# Design review of a nanobody against the toxin RelE

Target, the addiction module toxin RelE from the Microgenomates group: MFRISISPEAKSQLKSIKKRHQNAIKIVIDDLKENPYLGKPLGRELTGKYSYRVGIYRIIYKINKKDKTVQILTAGHRSSVYN

Starting nanobody (VHH): QVQLVESGGGLVQAGGSLRLSCAASGFTYDNYVIAWYRQAPGKEREWVAAISWRSGSTRYADSVKGRFTISRDNAKNTVYLQMNSLKPEDTAVYYCNVLELSPDGDPREYWGQGTQVTVSA

Modelled complex:
């Protein structure tokens, strides 16, 4: 089972979302502990990163296989996380 | 249409147990989170526990960790809240909440009518 690490940027982005949705997104992030490959691998400039779709929200992350850690890099509305 | 029906509330002595049920139906997507909230007299509604329908991942408020367990039965479309070691401060109306995470728009949120839990000293 993988551990979850959430970046300061991702924590800040989550705070801008409605509080009730924040709790739901955090639980969905925990889905990645059992299967970090639920997200879609990204290409081009974002090669090595994954995007997990959660309704209108996206969770952008990396997988560190050696440490068994999912590193959440950004999280928020789909219009803002790829900028 | 999504419908949520809570049951299992009642009066119990401190140290006792209750199991709440939330029967849920009518979802279009399989990506949703079911949560229990509670509201005591004179207080704001507070989050208690939640479960991801897809994976079964759970989270708990600190005040209930180790005492409450949220679970699901996919065959019955039902989520349970097992409440053990109940305290008078657990007295509240308990609400089932669903956040449906549609890929096409804003998340859709649904609430049940609530079920009263009363824990006597």
């Amino acid at each position: 089972m993988f551990r979850i690490s959430i970046s300061p940027e991702a924590k800040s982005q989550l705070k801008s979302i409605k509080k009730r949705h924040q709790n739901a997104i955090k639980i969905v992030i925990d889905d990645l502990k059992e299967n970090p490959y639920l997200g879609k691998p990204l290409g081009r400039e974002l090669t090595g990163k994954y995007s997990y779709r959660v309704g209108i929200y996206r969770i952008i992350y990396k997988i560190n296989k050696k440490d068994k850690t999912v590193q959440i890099l950004t999280a928020g509305h789909r219009s803002s996380v790829y900028n | 249409q999504v419908q949520l029906v809570e049951s299992g509330g009642g009066l119990v002595q401190a140290g006792g147990s209750l199991r709440l049920s939330c029967a849920a139906s009518g979802f279009t997507y399989d990506n949703y989170v079911i949560a229990w909230y509670r509201q005591a007299p004179g207080k704001e509604r507070e989050w208690v526990a939640a479960i991801s329908w897809r994976s079964g991942s759970t989270r708990y408020a600190d005040s209930v960790k180790g005492r409450f367990t949220i679970s699901r039965d996919n065959a019955k479309n039902t989520v349970y809240l097992q409440m053990n070691s109940l305290k008078p401060e657990d007295t509240a109306v308990y609400y089932c909440n669903v956040l449906e995470l549609s890929p096409d728009g804003d998340p859709r949120e649904y609430w049940g009518q609530g079920t009263q839990v009363t824990v006597s000293a």

The target site combined a helical stretch from Arg20 to Glu34, a loop at Leu38 to Lys40, a strand from Ser51 to Val54 leading into Gly55, and Arg78. All structures were computed, and effects on binding were inferred from those models rather than measured. Numbering is sequential along each chain, not by an antibody scheme. Each trial mutated the best design so far, called the parent. The starting nanobody could not be placed on the target with confidence.

## The three binder loops

In trial 1, the Ala50Thr and Glu109Lys variant's predicted affinity sank below the parent's. The mutations enlarged a CDR2 residue and reversed a charge in CDR3. Neither design had a reliable pose, so contacts could not explain the decline.

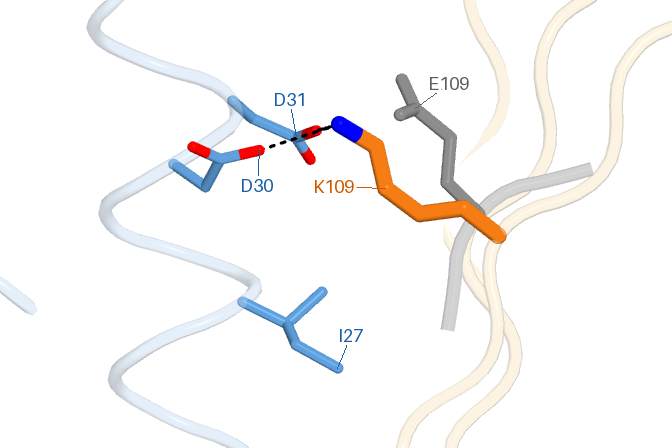
Glu109Lys near target Ile27, Asp30 and Asp31, with the old binder overlaid on the new pose, the old side chain gray, the new one orange and target residues blue. The close-ups each come from a single predicted structure, whose polar contacts are dashed; the text follows the consensus of the predictions, so the two can differ.

When the binder took on Glu109Trp in trial 2, its engagement with the target was predicted to be impaired. A large aromatic ring replaced the CDR3 carboxylate, and the placement remained uncertain.

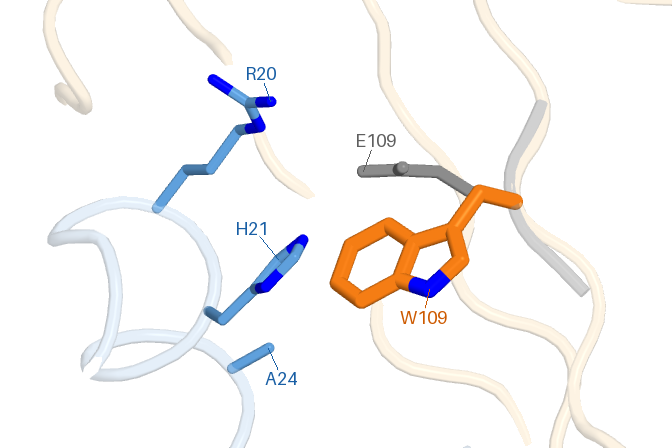
Glu109Trp near target Arg20, His21 and Ala24, with the old binder overlaid on the new pose.

In trial 3, Val33Ile rendered the binder less potent than the parent in the models. This CDR1 mutation added only a methylene group, and there was no dependable pose from which to read a cause.

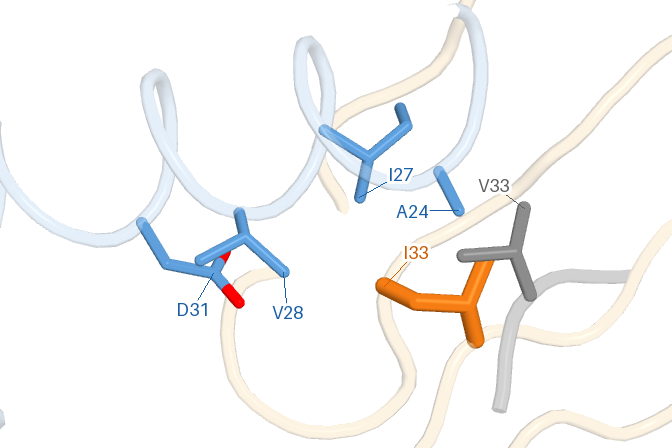
Val33Ile with target Ala24, Ile27, Val28 and Asp31.

With Arg59Phe in place in trial 4, the binder was expected to underperform the parent. Exchanging a positive charge in CDR2 for an aromatic ring left the complex just as ill-defined.

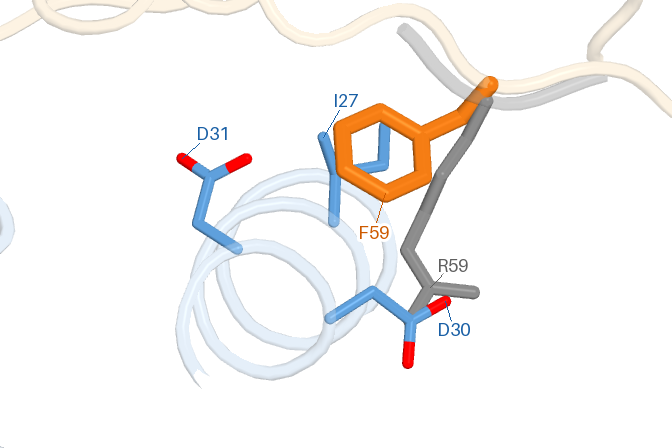
Arg59Phe near target Ile27, Asp30 and Asp31, with the old binder overlaid on the new pose.

In trial 5, the Ser57Asn variant's computed affinity stayed about level with the parent's. One neutral polar side chain replaced another in CDR2, without settling the pose. The starting sequence remained the parent.

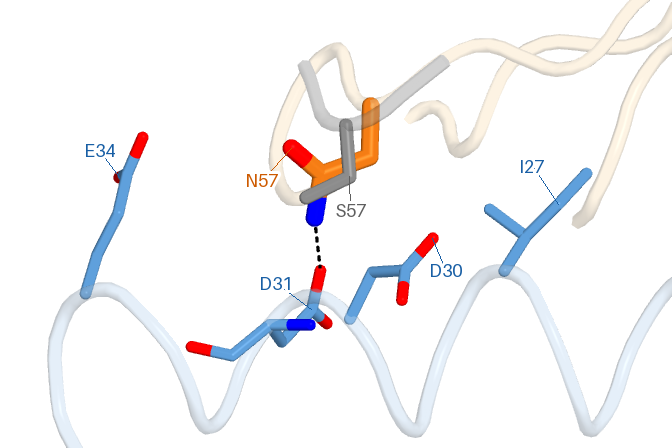
Ser57Asn with target Ile27, Asp30, Asp31 and Glu34.

## The hydrophobic patch and the acidic edge

When the binder took on Tyr29Ser and Leu101Val in trial 6, its predicted engagement was enhanced, and both mutations were carried forward. A defined pose emerged, with CDR3 Val101 nestled against target Val28, Tyr52 and Val54, where helix meets strand. CDR1 Ser29 made no consistent target contact. A compact hydrophobic side chain plausibly suited that patch, although the two mutations' contributions were not separated.

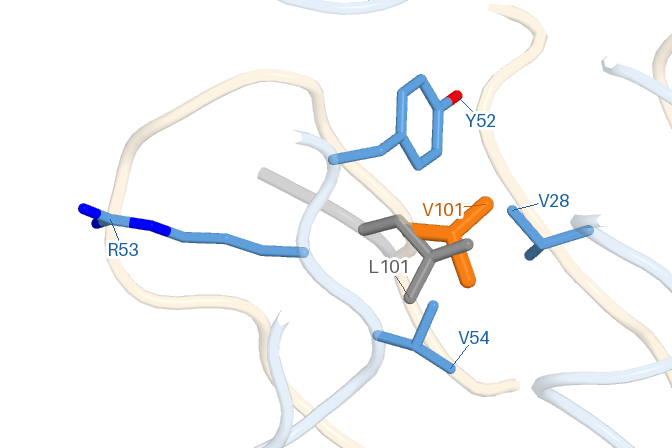
Leu101Val with target Val28, Tyr52, Arg53 and Val54, with the old binder overlaid on the new pose.

In trial 7, Ser57Arg and Pro103Ile together made the binder more potent in the models, and this variant became the parent. Ser57 had only grazed the target helix. Arg57 lay against target Asp30 and Asp31 and formed a salt bridge with Glu34, despite the nearby positive charge of Lys33. In CDR3, Ile103 touched target Gly39, Lys40 and Tyr52, as proline had. Binder Asn31 also gained a hydrogen bond to target Tyr52, and binder Glu109 came to rest against target His21. Charge pairing was a plausible cause, but this trial alone could not assign the credit.

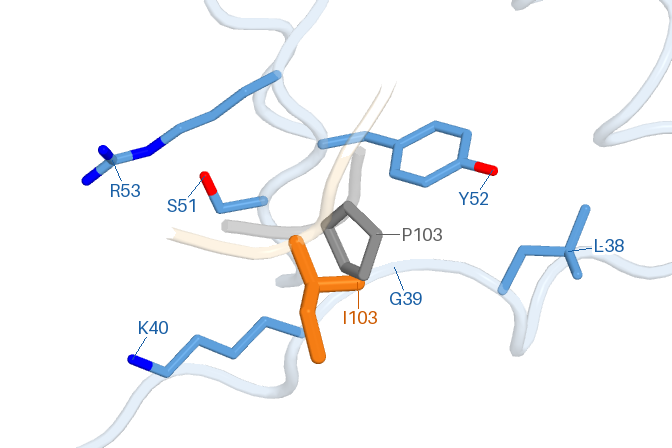
Pro103Ile with target Leu38, Gly39, Lys40 and Tyr52.

With Arg57Tyr and Glu109Gln in place in trial 8, the binder was predicted to underperform the parent by a wide margin, and its pose became unreliable. Arg57 had paired with target Glu34, while Glu109 had formed a salt bridge with target Arg20 and a hydrogen bond with His21. Neutral residues could sustain neither salt bridge, which probably removed support at both ends of the helix.

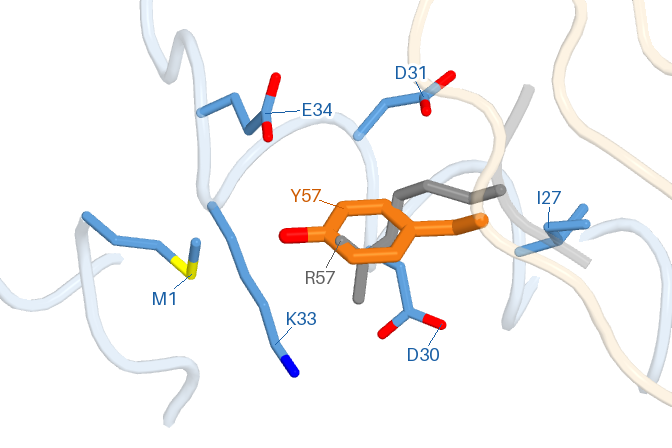
Arg57Tyr with target Asp30, Asp31, Lys33 and Glu34.

In trial 9, the Val101Phe variant's predicted affinity fell far below the parent's. The ring kept contact with target Val54 but left Val28 and Tyr52 for Ala24, Ile25 and Gly55, and the binder shifted. Binder Leu99 and Pro107 gained contacts, but hydrogen bonds were lost from binder Asn31, Tyr37 and Ser52 to target Tyr52, the Arg20 backbone and Asp31, respectively. Phenylalanine seemed too bulky to sit comfortably where valine had.

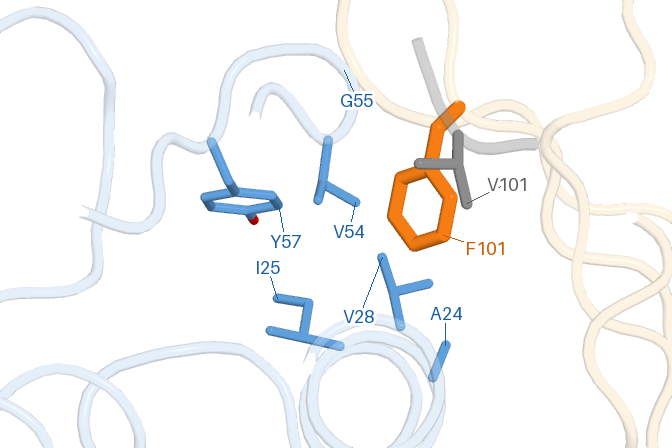
Val101Phe with target Ala24, Ile25, Val28 and Val54, with the old binder overlaid on the new pose.

When the binder took on Arg57Ser in trial 10, its modelled engagement was severely impaired. Serine hydrogen-bonded to target Asp31 but gave up the salt bridge with Glu34. CDR3 changed too: Pro107 gained contact with target Ile56, but Ser102 lost its backbone hydrogen bond with target Arg53, and Ile103 left target Gly39 and Tyr52. This single reversion showed that Arg57 mattered, probably through its reach and positive charge.

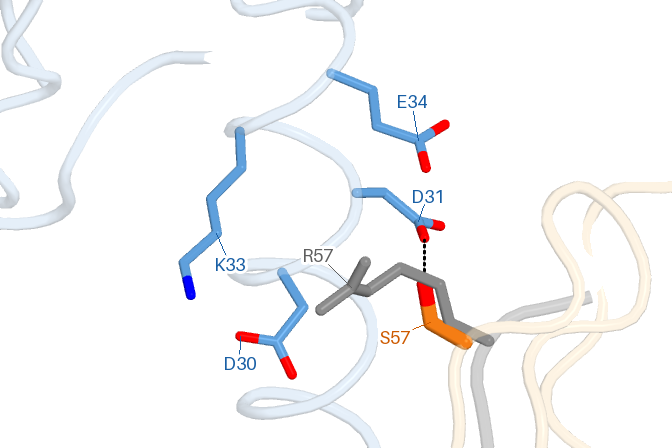
Arg57Ser with target Asp30, Asp31, Lys33 and Glu34.

## The CDR3 turn and the helix face

In trial 11, Ala50Asp and Gly105Leu left the binder far less potent in the models, with no trustworthy pose. Ala50 had sat at the fringe of target Ile27, and the Gly105 backbone had hydrogen-bonded to target Arg53. A charge beside a hydrophobic residue could have been costly, as could a bulky side chain in the CDR3 turn. The pairing did not distinguish them.

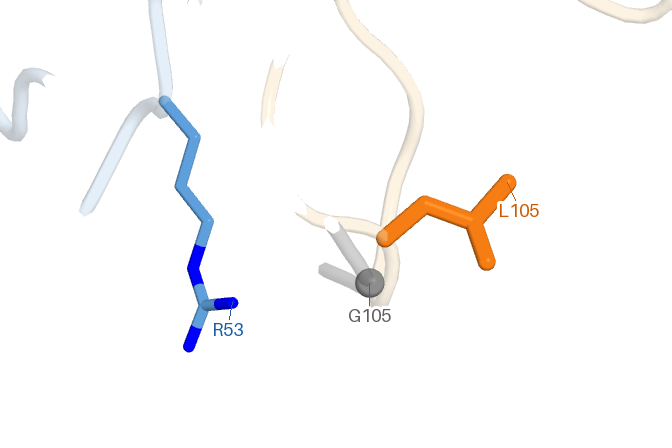
Gly105Leu beside target Arg53, with the variant overlaid on the parent's pose.

With Ile103Pro in place in trial 12, the binder was predicted to outbind the parent, so the original proline was carried forward. It retained contact with target Gly39 and Lys40 but not Tyr52, so added contact did not explain the gain. Proline may have held the loop in a useful shape. The result also pointed to Arg57 as the source of the gain in trial 7.

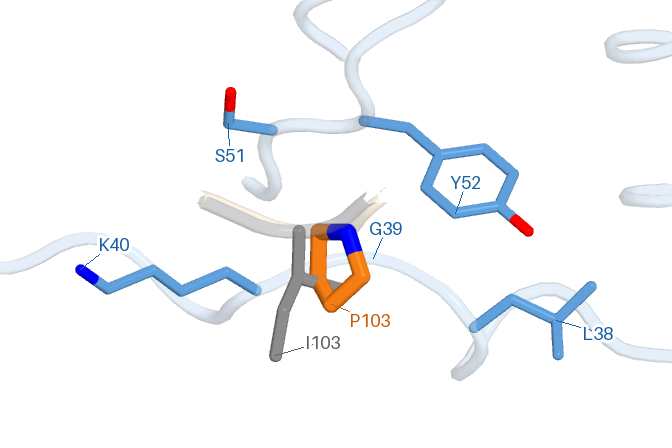
Ile103Pro with target Leu38, Gly39, Lys40 and Tyr52.

In trial 13, the Arg59Phe variant's computed affinity dropped far below the parent's, and the pose became uncertain. Arg59 had lain along target Lys26 and Ile27 and formed a salt bridge with target Asp30. Phenylalanine offered nonpolar surface but no partner for that carboxylate, a likely reason for the loss. The same mutation had also fared worse in trial 4.

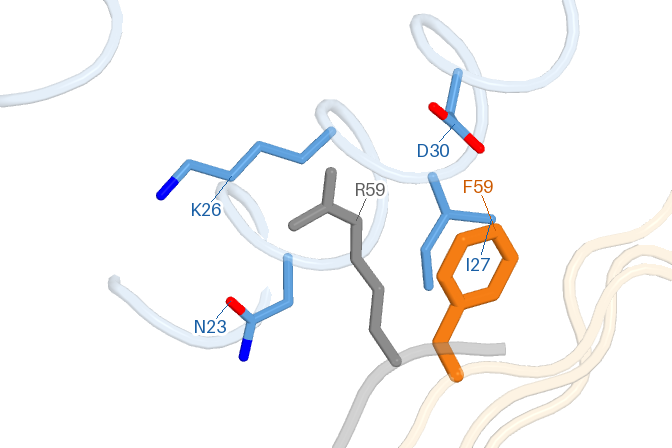
Arg59Phe with target Asn23, Lys26, Ile27 and Asp30.

When the binder took on Val33Leu and Ile51Phe in trial 14, its engagement was predicted to be greatly impaired, and it could no longer be placed reliably. Val33 had fitted against target Ala24 and Ile27, while CDR2 Ile51 had only brushed target Ile27. Both replacements were larger and may have crowded the helix face or distorted the loops. Crowding would also fit the Val33Ile result, though neither mutation was isolated here.

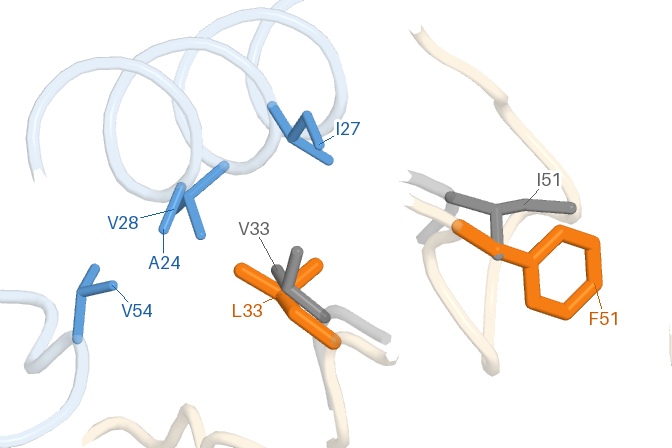
Val33Leu and Ile51Phe with target Ala24, Ile27, Val28 and Val54.

In trial 15, Val101Phe and Pro103Ser rendered the binder much less potent in the predictions. The pose shifted, with Phe101 against target Ala24, Val54 and Tyr57, away from Val28 and Tyr52. Ser103 lost proline's contacts with target Gly39 and Lys40 and merely skimmed Arg53. Binder Leu99 and Pro107 found new contacts, but binder Asn31 and Ser52 lost their hydrogen bonds, and binder Arg54 left target Leu38. The resemblance to trial 9 suggested that phenylalanine could account for much of this.

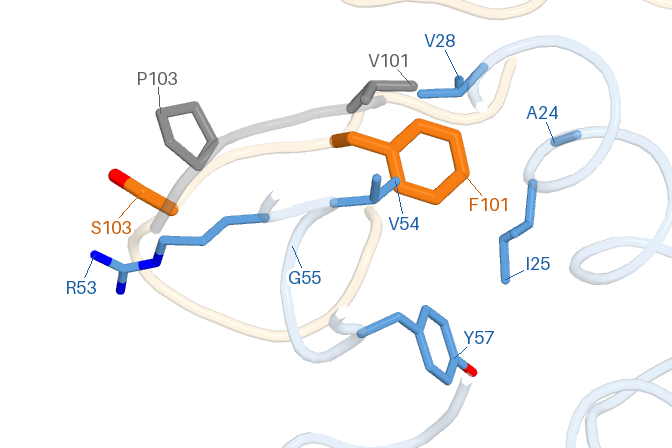
Val101Phe and Pro103Ser with target Ala24, Arg53, Val54 and Tyr57, with the old binder overlaid on the new pose.

## CDR1 and the strand contacts

With Asp30Ser in the binder's CDR1 in trial 16, the design was predicted to outbind the parent, and it became the new parent. Neither side chain touched the target consistently, but neighbouring binder Asn31 switched its hydrogen bond from target Tyr52 to target Asp31. The benefit was presumably indirect, through loop shape or the removal of negative charge facing an acidic region.

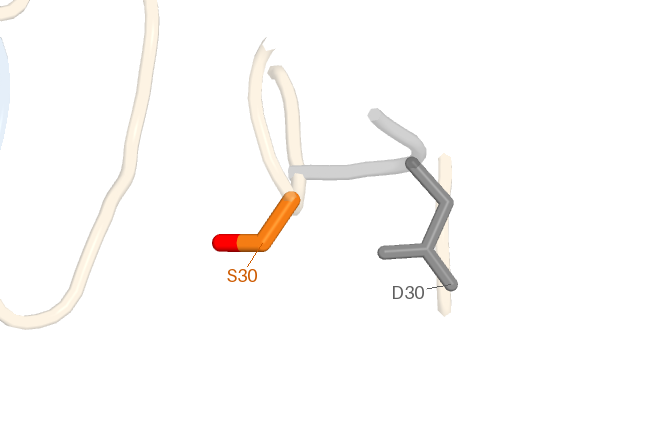
Binder Asp30Ser, with the old binder overlaid on the new pose and no target residue close enough to draw.

In trial 17, the Gly105Ala variant's predicted affinity sank far below the parent's. The backbone hydrogen bond to target Arg53 survived. Binder Pro103 gained contact with target Tyr52, while binder Glu109 no longer rested against target His21. These small changes did not explain so large a loss. The turn may have needed a backbone conformation that favors glycine, which would also fit trial 11.

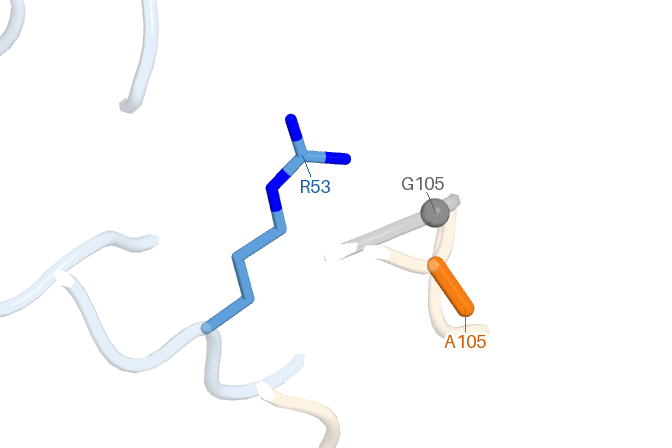
Gly105Ala beside target Arg53.

When the binder took on Val101Phe in trial 18, its predicted engagement was sharply impaired. This time the ring kept valine's partners, target Val28, Tyr52 and Val54, though binder Asn31 lost its hydrogen bond to target Asp31. Phenylalanine had now fared badly with and without a change of pose, suggesting that the patch accommodated its bulk poorly either way.

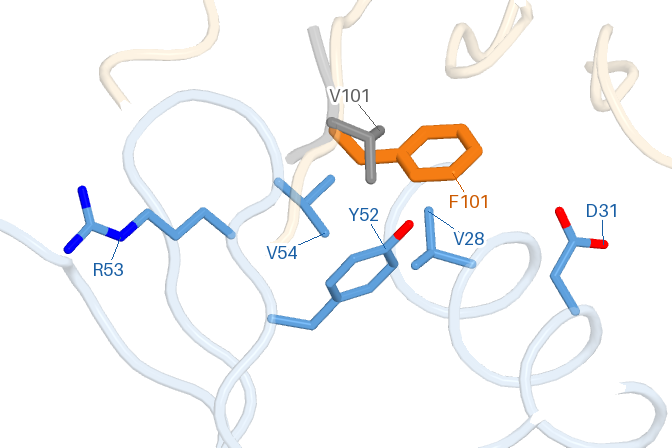
Val101Phe with target Val28, Asp31, Tyr52 and Val54.

## The whole interface

The best design overall came from trial 16 and carried Tyr29Ser, Asp30Ser, Ser57Arg and Leu101Val. It had a confidently modelled interface and was predicted to bind far better than the start.

Final nanobody: QVQLVESGGGLVQAGGSLRLSCAASGFTSSNYVIAWYRQAPGKEREWVAAISWRSGRTRYADSVKGRFTISRDNAKNTVYLQMNSLKPEDTAVYYCNVLEVSPDGDPREYWGQGTQVTVSA

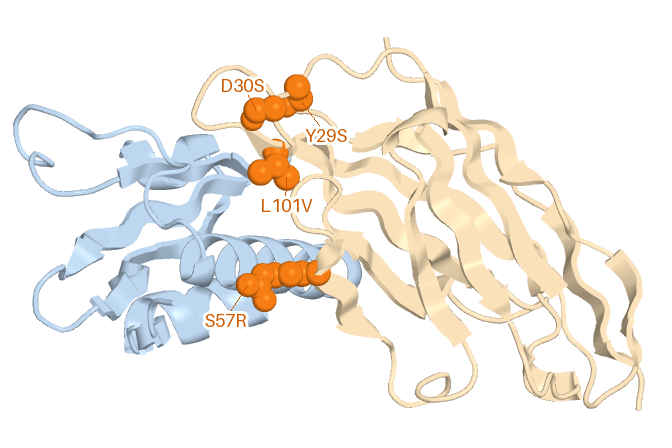
The final complex, with the target pale blue, the binder pale orange and side chains that differ from the start as orange spheres.

The predictions favored a binder that matched the charges along the target helix. Binder Arg57 paired with target Asp31 and Glu34, Arg59 with target Asp30, and Glu109 with target Arg20. Binder Asn31, Ser52 and Ser55 added hydrogen bonds to target Asp31. Between the charged ends, compact hydrophobic residues were favored: Val33 against target Ala24 and Ile27, and Val101 against target Val28, Tyr52 and Val54.

CDR3 met target Arg53 and Gly55 through backbone hydrogen bonds from Glu100, Ser102 and Gly105, and the models preferred proline at binder position 103 and glycine at 105. Binder Asp106 formed a salt bridge with target Arg78, and framework Tyr37, Trp47 and Trp111 met target Arg20 or Asn23, although those positions went untested. Just outside the interface, the favored design had serines at binder positions 29 and 30.

The predictions argued against removing the charges at binder positions 57, 59 and 109, adding bulk at 33 or 101, or giving 105 a side chain. Designs that changed Ala50 also fared worse, though always alongside another mutation.